User: What surface does this 70-residue minibinder cover on its target, thymidylate synthase from Nonlabens?

Target: MTSTNYFKKYEYPNAELLCYDNYVIGKVHEGATVDTELAMRMLTDVNESYKDKKVIFISNRKFGYSVDPKVYKLVNPKKLIGIAIVGHTKEQKIQATIEQTLYSGSFGFFDSLDKAIAWAHSFFPELRNSSTG

Starting binder: NQNYIVDDSLSKEELIDIAAKVLAELRRIRQPGKNDKETRRQTKRGKKTLRQVKEQFKKKGFDKLAGALN

Predicted starting complex, target first:
């Protein structure tokens, strides 16, 4: 059993989503493309899981895959209020910078998942306080 | 595929799409310790395409996009 911190998991042929209180982590398999069809399925599932809650999307880009820039036409920045890209190569950084020009909400590039999660917490005072320890 | 035609007729969206595909290909073919002739040729071709896209962004006044390809 891996982490138990998410409340919902969605699986797709070449990708998965893990849904946490106010952020969702997406991971796409090596060599896959996030096209508008996959993006629409993911956005529909996120909307179903989060309803009226605002959410940060964290794209964990560990491997070489591509995102069709047209997918940003499907994103509602009033619902998805921030996008974080986790990557470590110059190609990933360049691609993230290009994608930032297509997105009107808060956008960040991080070299670790922990940094992206910390950034997501900063949008929600209750999320920062959700650690009851 | 690696042989993209970049010219004045391409829209902003088409240029962005080509750049995204080439960047993904460059990421995918890069392997530690592997530097064969085909990999070097594919890398040079991809970088040339990105320079052509950058020049098109400059020509069309998309300075932020051109800067992203620096």
């Amino acid at each position: 059993m891996t982490s138990t911190n998410y409340f919902k998991k969605y699986e797709y042929p070449n990708a998965e989503l893990l849904c946490y209180d106010n952020y969702v982590i997406g991971k796409v398999h090596e060599g896959a493309t996030v096209d508008t069809e996959l993006a629409m399925r993911m956005l529909t599932d996120v909307n179903e899981s989060y309803k009226d809650k605002k959410v940060i999307f964290i794209s964990n880009r560990k491997f070489g895959y591509s995102v069709d820039p047209k997918v940003y036409k499907l994103v509602n920045p009033k619902k998805l209020i921030g996008i974080a890209i986790v990557g470590h190569t110059k190609e990933q950084k360049i691609q993230a910078t290009i994608e930032q020009t297509l997105y009107s909400g808060s956008f960040g590039f991080f070299d670790s998942l922990d940094k992206a999660i910390a950034w997501a917490h900063s949008f929600f005072p209750e999320l920062r306080n959700s650690s009851t320890g | 595929n690696q042989n993209y035609i970049v010219d004045d007729s391409l829209s902003k969206e088409e240029l962005i799409d080509i750049a995204a595909k080439v960047l993904a290909e460059l990421r995918r073919i890069r392997q530690p310790g592997k530097n064969d002739k085909e990999t070097r040729r594919q890398t040079k071709r991809g970088k040339k395409t990105l320079r052509q896209v950058k020049e098109q962004f400059k020509k069309k006044g998309f300075d932020k996009l051109a800067g992203a390809l620096n």

Expert: It covers the target helix running through Glu91, Gln95, Ile98 and Leu102, the loop residue Thr89, and a neighbouring patch around Pro69. The binder's first helix supplies most of the contacts, with help from its third. None of these binders has been made or assayed, so every structure and outcome is a prediction.

User: How should L65Y rank against the starting design in predicted binding?

Expert: Far below it. Leu65, in the binder's third helix, rests against the target's Ile98 and Thr101. With tyrosine there is no reliable bound arrangement, which suggests that a large ring with a polar tip suits this spot poorly.

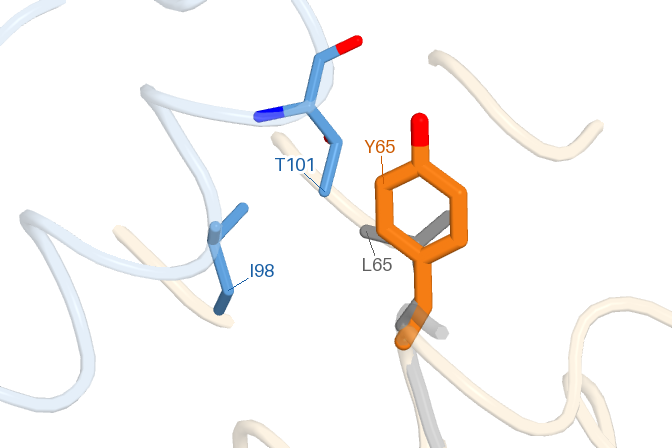
L65Y beside target Ile98 and Thr101, with the old side chain gray, the new one orange and target residues blue. These views use one predicted model apiece and draw its polar contacts as dashes; the text goes by what most predictions agree on, which may be fewer bonds.

User: Is R30N expected to harm or help the complex?

Expert: It is predicted to harm it. Arg30, in the binder's first helix, touches target Thr89 and forms a salt bridge with Glu91. Asparagine gives no dependable placement, perhaps because it is too short to engage that glutamate.

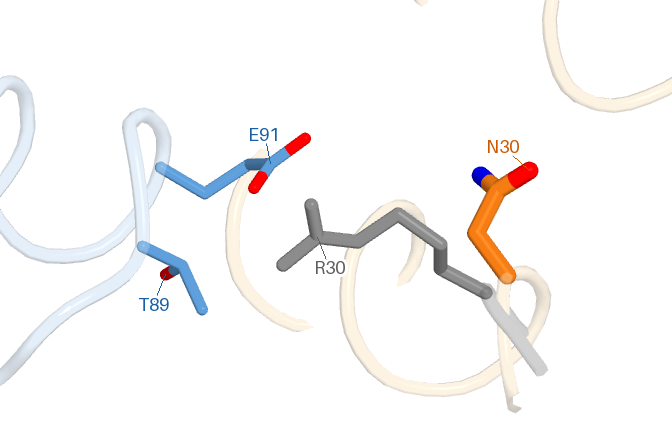
R30N beside the target's Thr89 and Glu91.

User: Does E13V give better predicted affinity?

Expert: No, the computed affinity is poorer. Glu13, in the first helix, pairs with the target's Lys73. Valine cannot make that salt bridge, but the variant's position on the target is uncertain, so the contacts do not establish the cause.

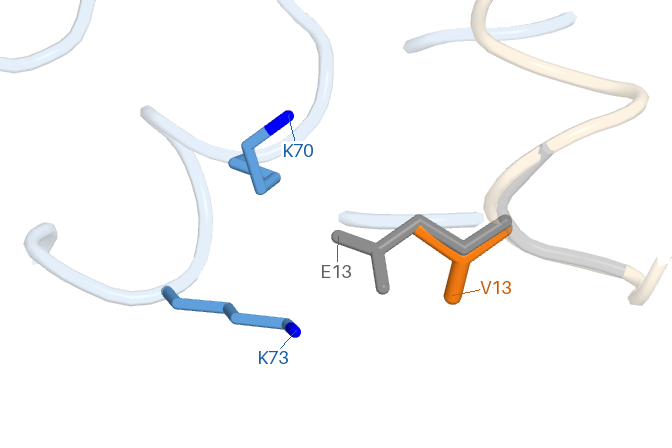
E13V with target Lys70 and Lys73.

User: True or false: K64Y would cost the binder some predicted binding.

Expert: True, a great deal is lost in the prediction. The binder's Lys64, in the third helix, only grazes target Thr101, and the tyrosine variant has no convincing docked position. So faint a contact does not explain so large a loss.

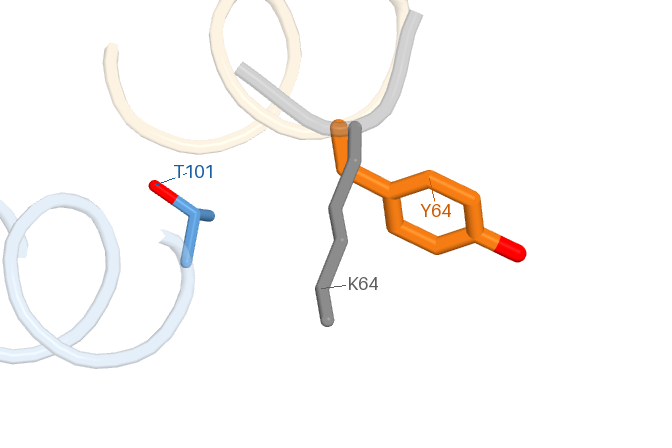
K64Y near the target's Thr101.

User: Does L23Y tend to improve or spoil modelled binding?

Expert: Here it spoils modelled binding badly. Leu23, in the first helix, lies against the target's Glu91, Ile94 and Gln95. The tyrosine variant cannot be placed with confidence, leaving it unclear whether the ring itself fits poorly.

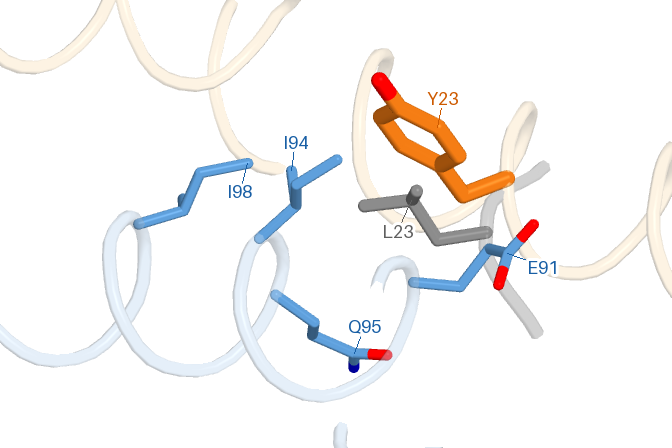
L23Y with target Glu91, Ile94, Gln95 and Ile98.

User: Is predicted binding enhanced by K64L?

Expert: No, it is predicted to be greatly diminished. Lysine's glancing touch on target Thr101 again gives way to an unresolved complex. Both replacements remove a charge and add hydrophobic surface, so the lysine may matter for reasons beyond direct contact.

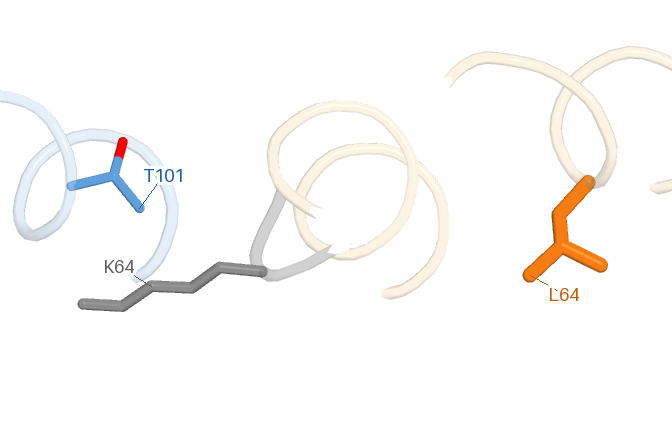
K64L near the target's Thr101.

User: Where should R30E rank in computed binding?

Expert: Far below the starting design, which is still the current lead. Arginine's contacts with target Thr89 and Glu91 are replaced by no trustworthy binding mode. Glutamate would face Glu91 with a like charge, a plausible reason that it fares worse than neutral asparagine.

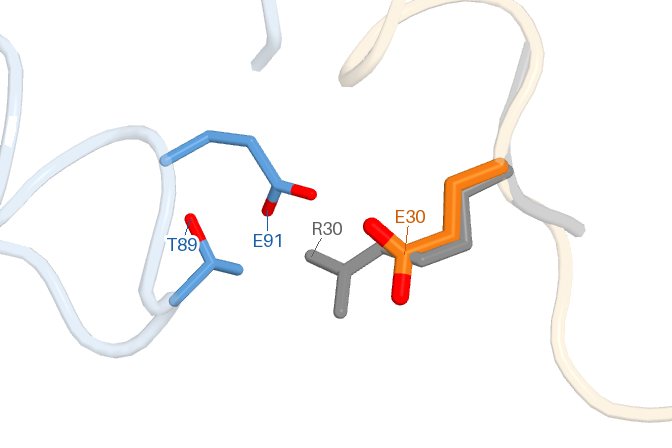
R30E beside target Thr89 and Glu91.

User: Is R27S harmful or helpful to the modelled complex?

Expert: It is predicted to help, and this design becomes the current lead. Arg27, in the first helix, leans on target Thr89, whereas serine hydrogen-bonds to it. Elsewhere, binder Ala24 now meets target Tyr65, binder Leu26 meets Glu91, and binder Arg28 meets Gly31. Removing the long, charged arginine may let the helix settle against these loops.

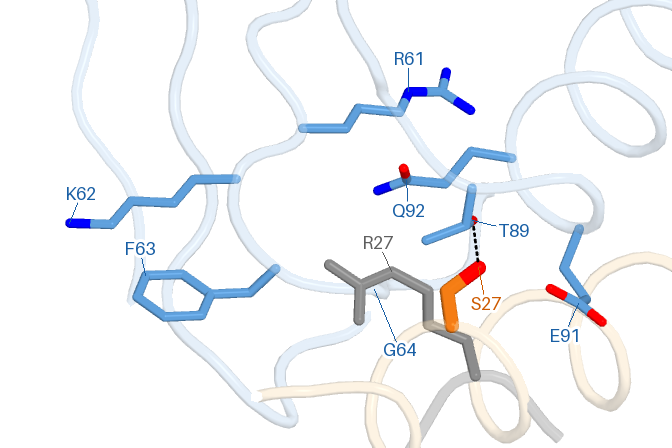
R27S with target Arg61 through Gly64, Thr89, Glu91 and Gln92.

User: Does adding L23F give better predicted affinity than the current lead has?

Expert: No, poorer affinity is expected. Leucine contacts target Glu91, Ile94 and Gln95, while phenylalanine contacts Pro69, Gln95, Ile98 and Glu99, and the binder shifts. Its Lys12 gains a hydrogen bond to the backbone of target Leu102, and its Ile16 reaches Lys70 and Lys73. However, its Asp17 leaves target Asp68 and Pro69, and its Ala24 leaves Tyr65. The ring seems to be accommodated at the expense of the overall fit.

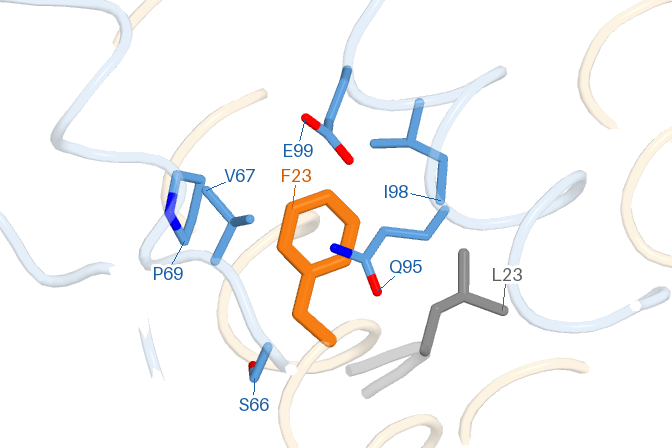
L23F with target Ser66, Val67, Pro69, Gln95, Ile98 and Glu99.

User: True or false: D17F would sacrifice some computed binding.

Expert: True, and the predicted loss is large. Asp17, in the first helix, touches target Pro69 and sits near the similarly charged Asp68. Phenylalanine removes that repulsion yet yields no reliable complex, possibly because it is too bulky or greasy for this partly polar spot.

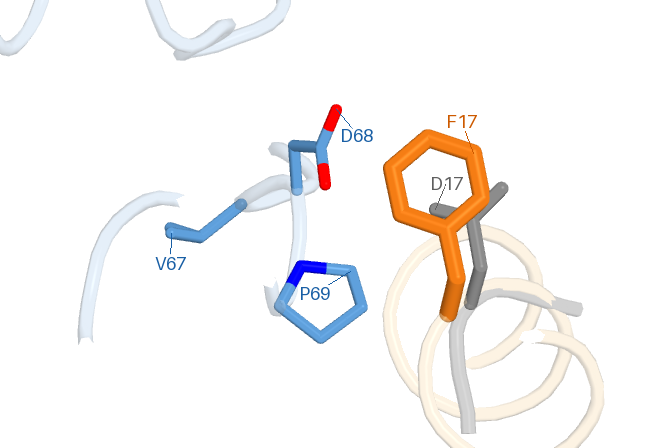
D17F beside target Val67, Asp68 and Pro69.

User: With R27S in place, does L23Y tend to improve or spoil predicted binding?

Expert: It seems to do neither, so leucine stays. Tyrosine lies against the same target residues, Glu91, Ile94 and Gln95. This mutation is very damaging in the predictions for the starting design, which differs only at position 27, so its effect depends on the surrounding sequence.

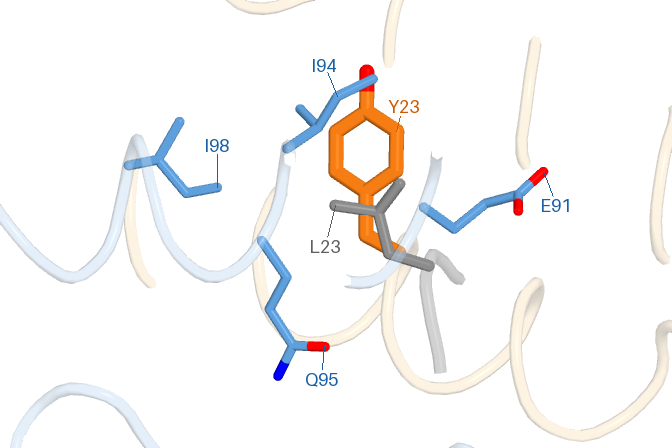
L23Y among the target's Glu91, Ile94, Gln95 and Ile98.

User: Is modelled binding enhanced by E13I?

Expert: Yes, it is predicted to be enhanced, and E13I joins R27S in the current lead. Here Glu13 touches target Pro69 and Lys70 and pairs with Lys73, while isoleucine keeps only Pro69. A hydrophobic fit against the proline ring may be worth more than the salt bridge. Valine's earlier loss could reflect its shorter reach or the absence of R27S.

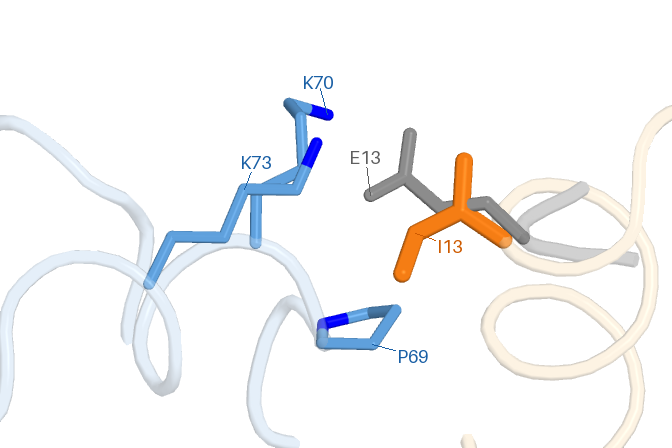
E13I with target Pro69, Lys70 and Lys73.

User: How should A20L rank against the current lead?

Expert: Far above it in predicted binding, so the mutation is carried forward. Ala20, in the first helix, scarcely reaches target Ser66, Val67 and Gln95. Leucine nestles against Pro69, Gln95, Ile98 and Glu99, with a backbone hydrogen bond to Gln95. It probably fills a hollow between the proline and the target helix, outweighing a lost contact between binder Leu69 and target Ile98.

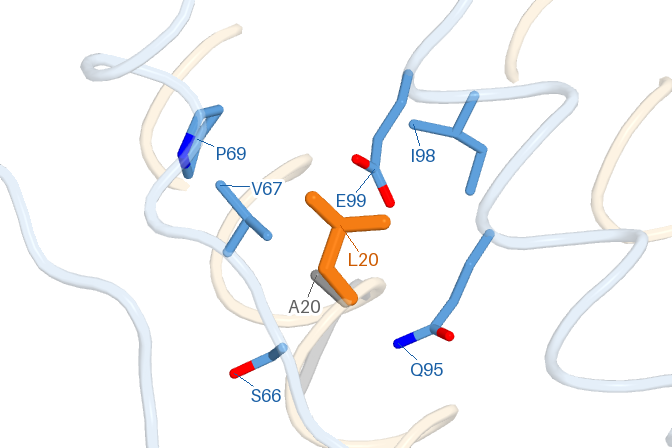
A20L with target Ser66, Val67, Pro69, Gln95, Ile98 and Glu99.

User: Would I13A harm or help the complex?

Expert: The prediction is that it harms it. Isoleucine sits against target Pro69, which alanine hardly reaches, and binder Leu20 loses its contact with that proline too. This supports the idea that position 13 needs enough hydrophobic bulk.

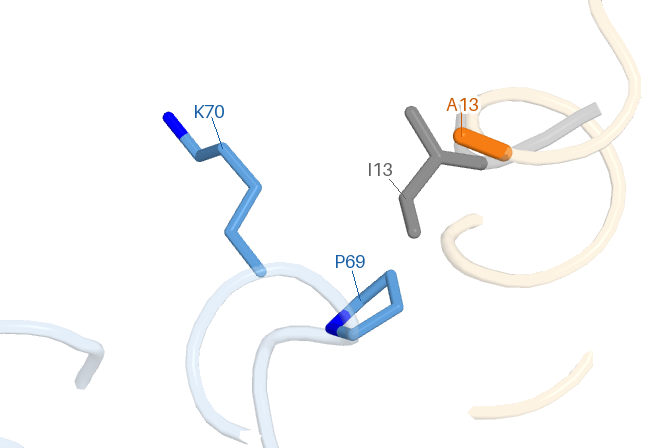
I13A beside target Pro69 and Lys70.

User: Does D17N bring better computed affinity?

Expert: No, the computed affinity is about equal, and aspartate stays. Asparagine keeps the contact with target Pro69 and removes the like charge near Asp68. Meanwhile, binder Ile16 loses target Ile98 and binder Arg30 loses Thr89. Either these changes cancel or the repulsion matters little.

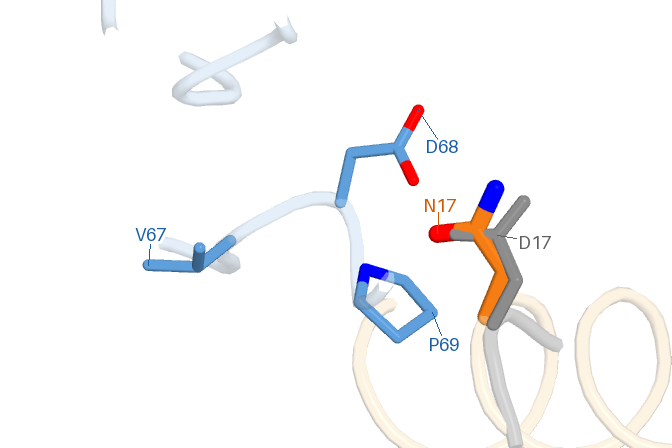
D17N beside target Val67, Asp68 and Pro69.

User: True or false: S27Y would give up some predicted binding.

Expert: False; modelled binding is retained at about the same level, and serine stays. Tyrosine trades the hydrogen bond to target Thr89 for one to the backbone of Lys62, and lies against Phe63, Gly64, Thr89 and Glu91. Binder Leu26 loses target Glu91 and binder Arg30 loses Thr89, which may offset those gains.

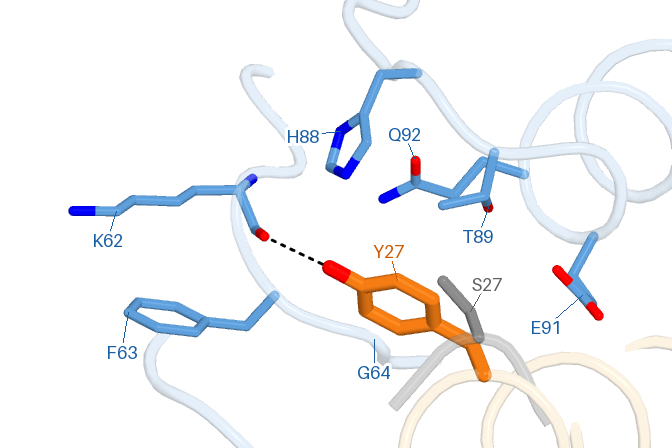
S27Y with target Lys62, Phe63, Gly64, Thr89 and Glu91.

User: Does R30H enhance expected binding?

Expert: No, predicted binding is essentially unaltered, and arginine stays. Histidine replaces the contact with target Thr89 and the salt bridge to Glu91 with a hydrogen bond to Glu91. Alongside the asparagine and glutamate designs, this suggests that a partner able to reach Glu91 matters more than a full positive charge.

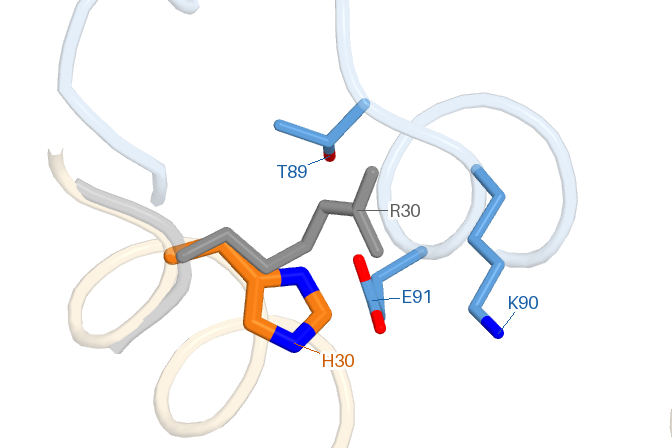
R30H with target Thr89, Lys90 and Glu91.

User: Where does N70T rank against the current lead?

Expert: Level with it in predicted binding, so it is not kept. Position 70 lies in a loop at the binder's end, where neither asparagine nor threonine makes lasting contact with the target.

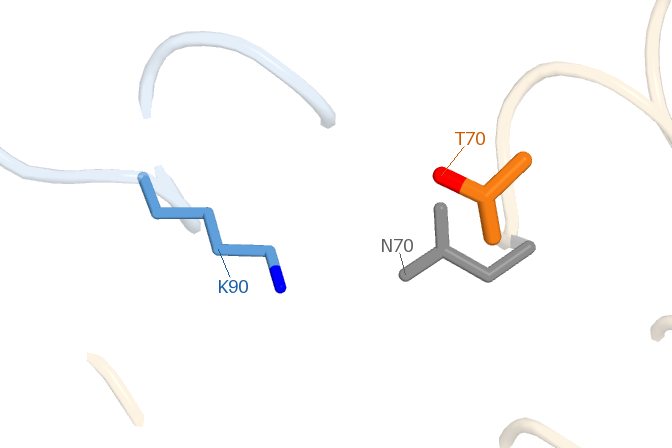
N70T shown with the target's Lys90.

User: Which design is best overall?

Expert: The one combining E13I, A20L and R27S. Its predicted binding is far better than the starting design's, and its interface is modelled with confidence.

Its sequence is: NQNYIVDDSLSKIELIDIALKVLAELSRIRQPGKNDKETRRQTKRGKKTLRQVKEQFKKKGFDKLAGALN

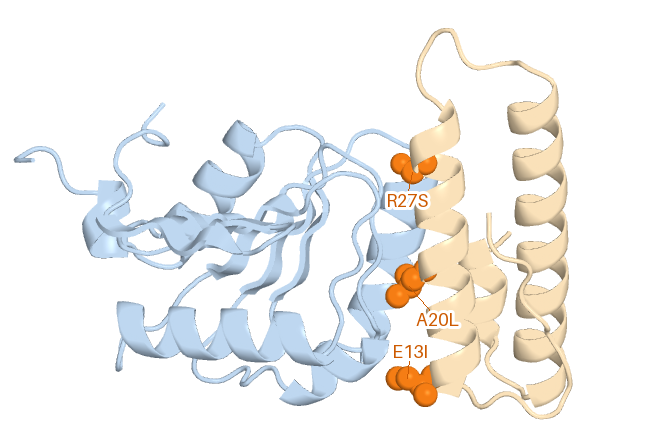
The whole final complex, with the target pale blue, the binder pale orange and the side chains changed by E13I, A20L and R27S as orange spheres.

User: What does this target want from a binder?

Expert: The predictions favor aliphatic side chains along the binder's first helix: Ile13 on target Pro69, Ile16 across Pro69, Ile98 and Leu102, Leu20 between Pro69 and the target helix, and Leu23 against Glu91, Ile94 and Gln95. From the third helix, Leu65 covers target Ile98 and Thr101, and Ala68 covers Thr97.

Toward the target's loops, they favor serine or tyrosine over arginine at binder position 27, and arginine or histidine at 30 to engage target Glu91. Binder Ala24 and Arg28 also touch the loops, though no mutation probes them. Position 17 accepts aspartate or asparagine, and Lys64 is best kept despite its faint contact.

The predictions argue against phenylalanine at 17 or 23, tyrosine at 65, tyrosine or leucine at 64, asparagine and especially glutamate at 30, and alanine at 13. Valine at 13 fares poorly in the starting sequence, and tyrosine at 23 is tolerated only once R27S is present.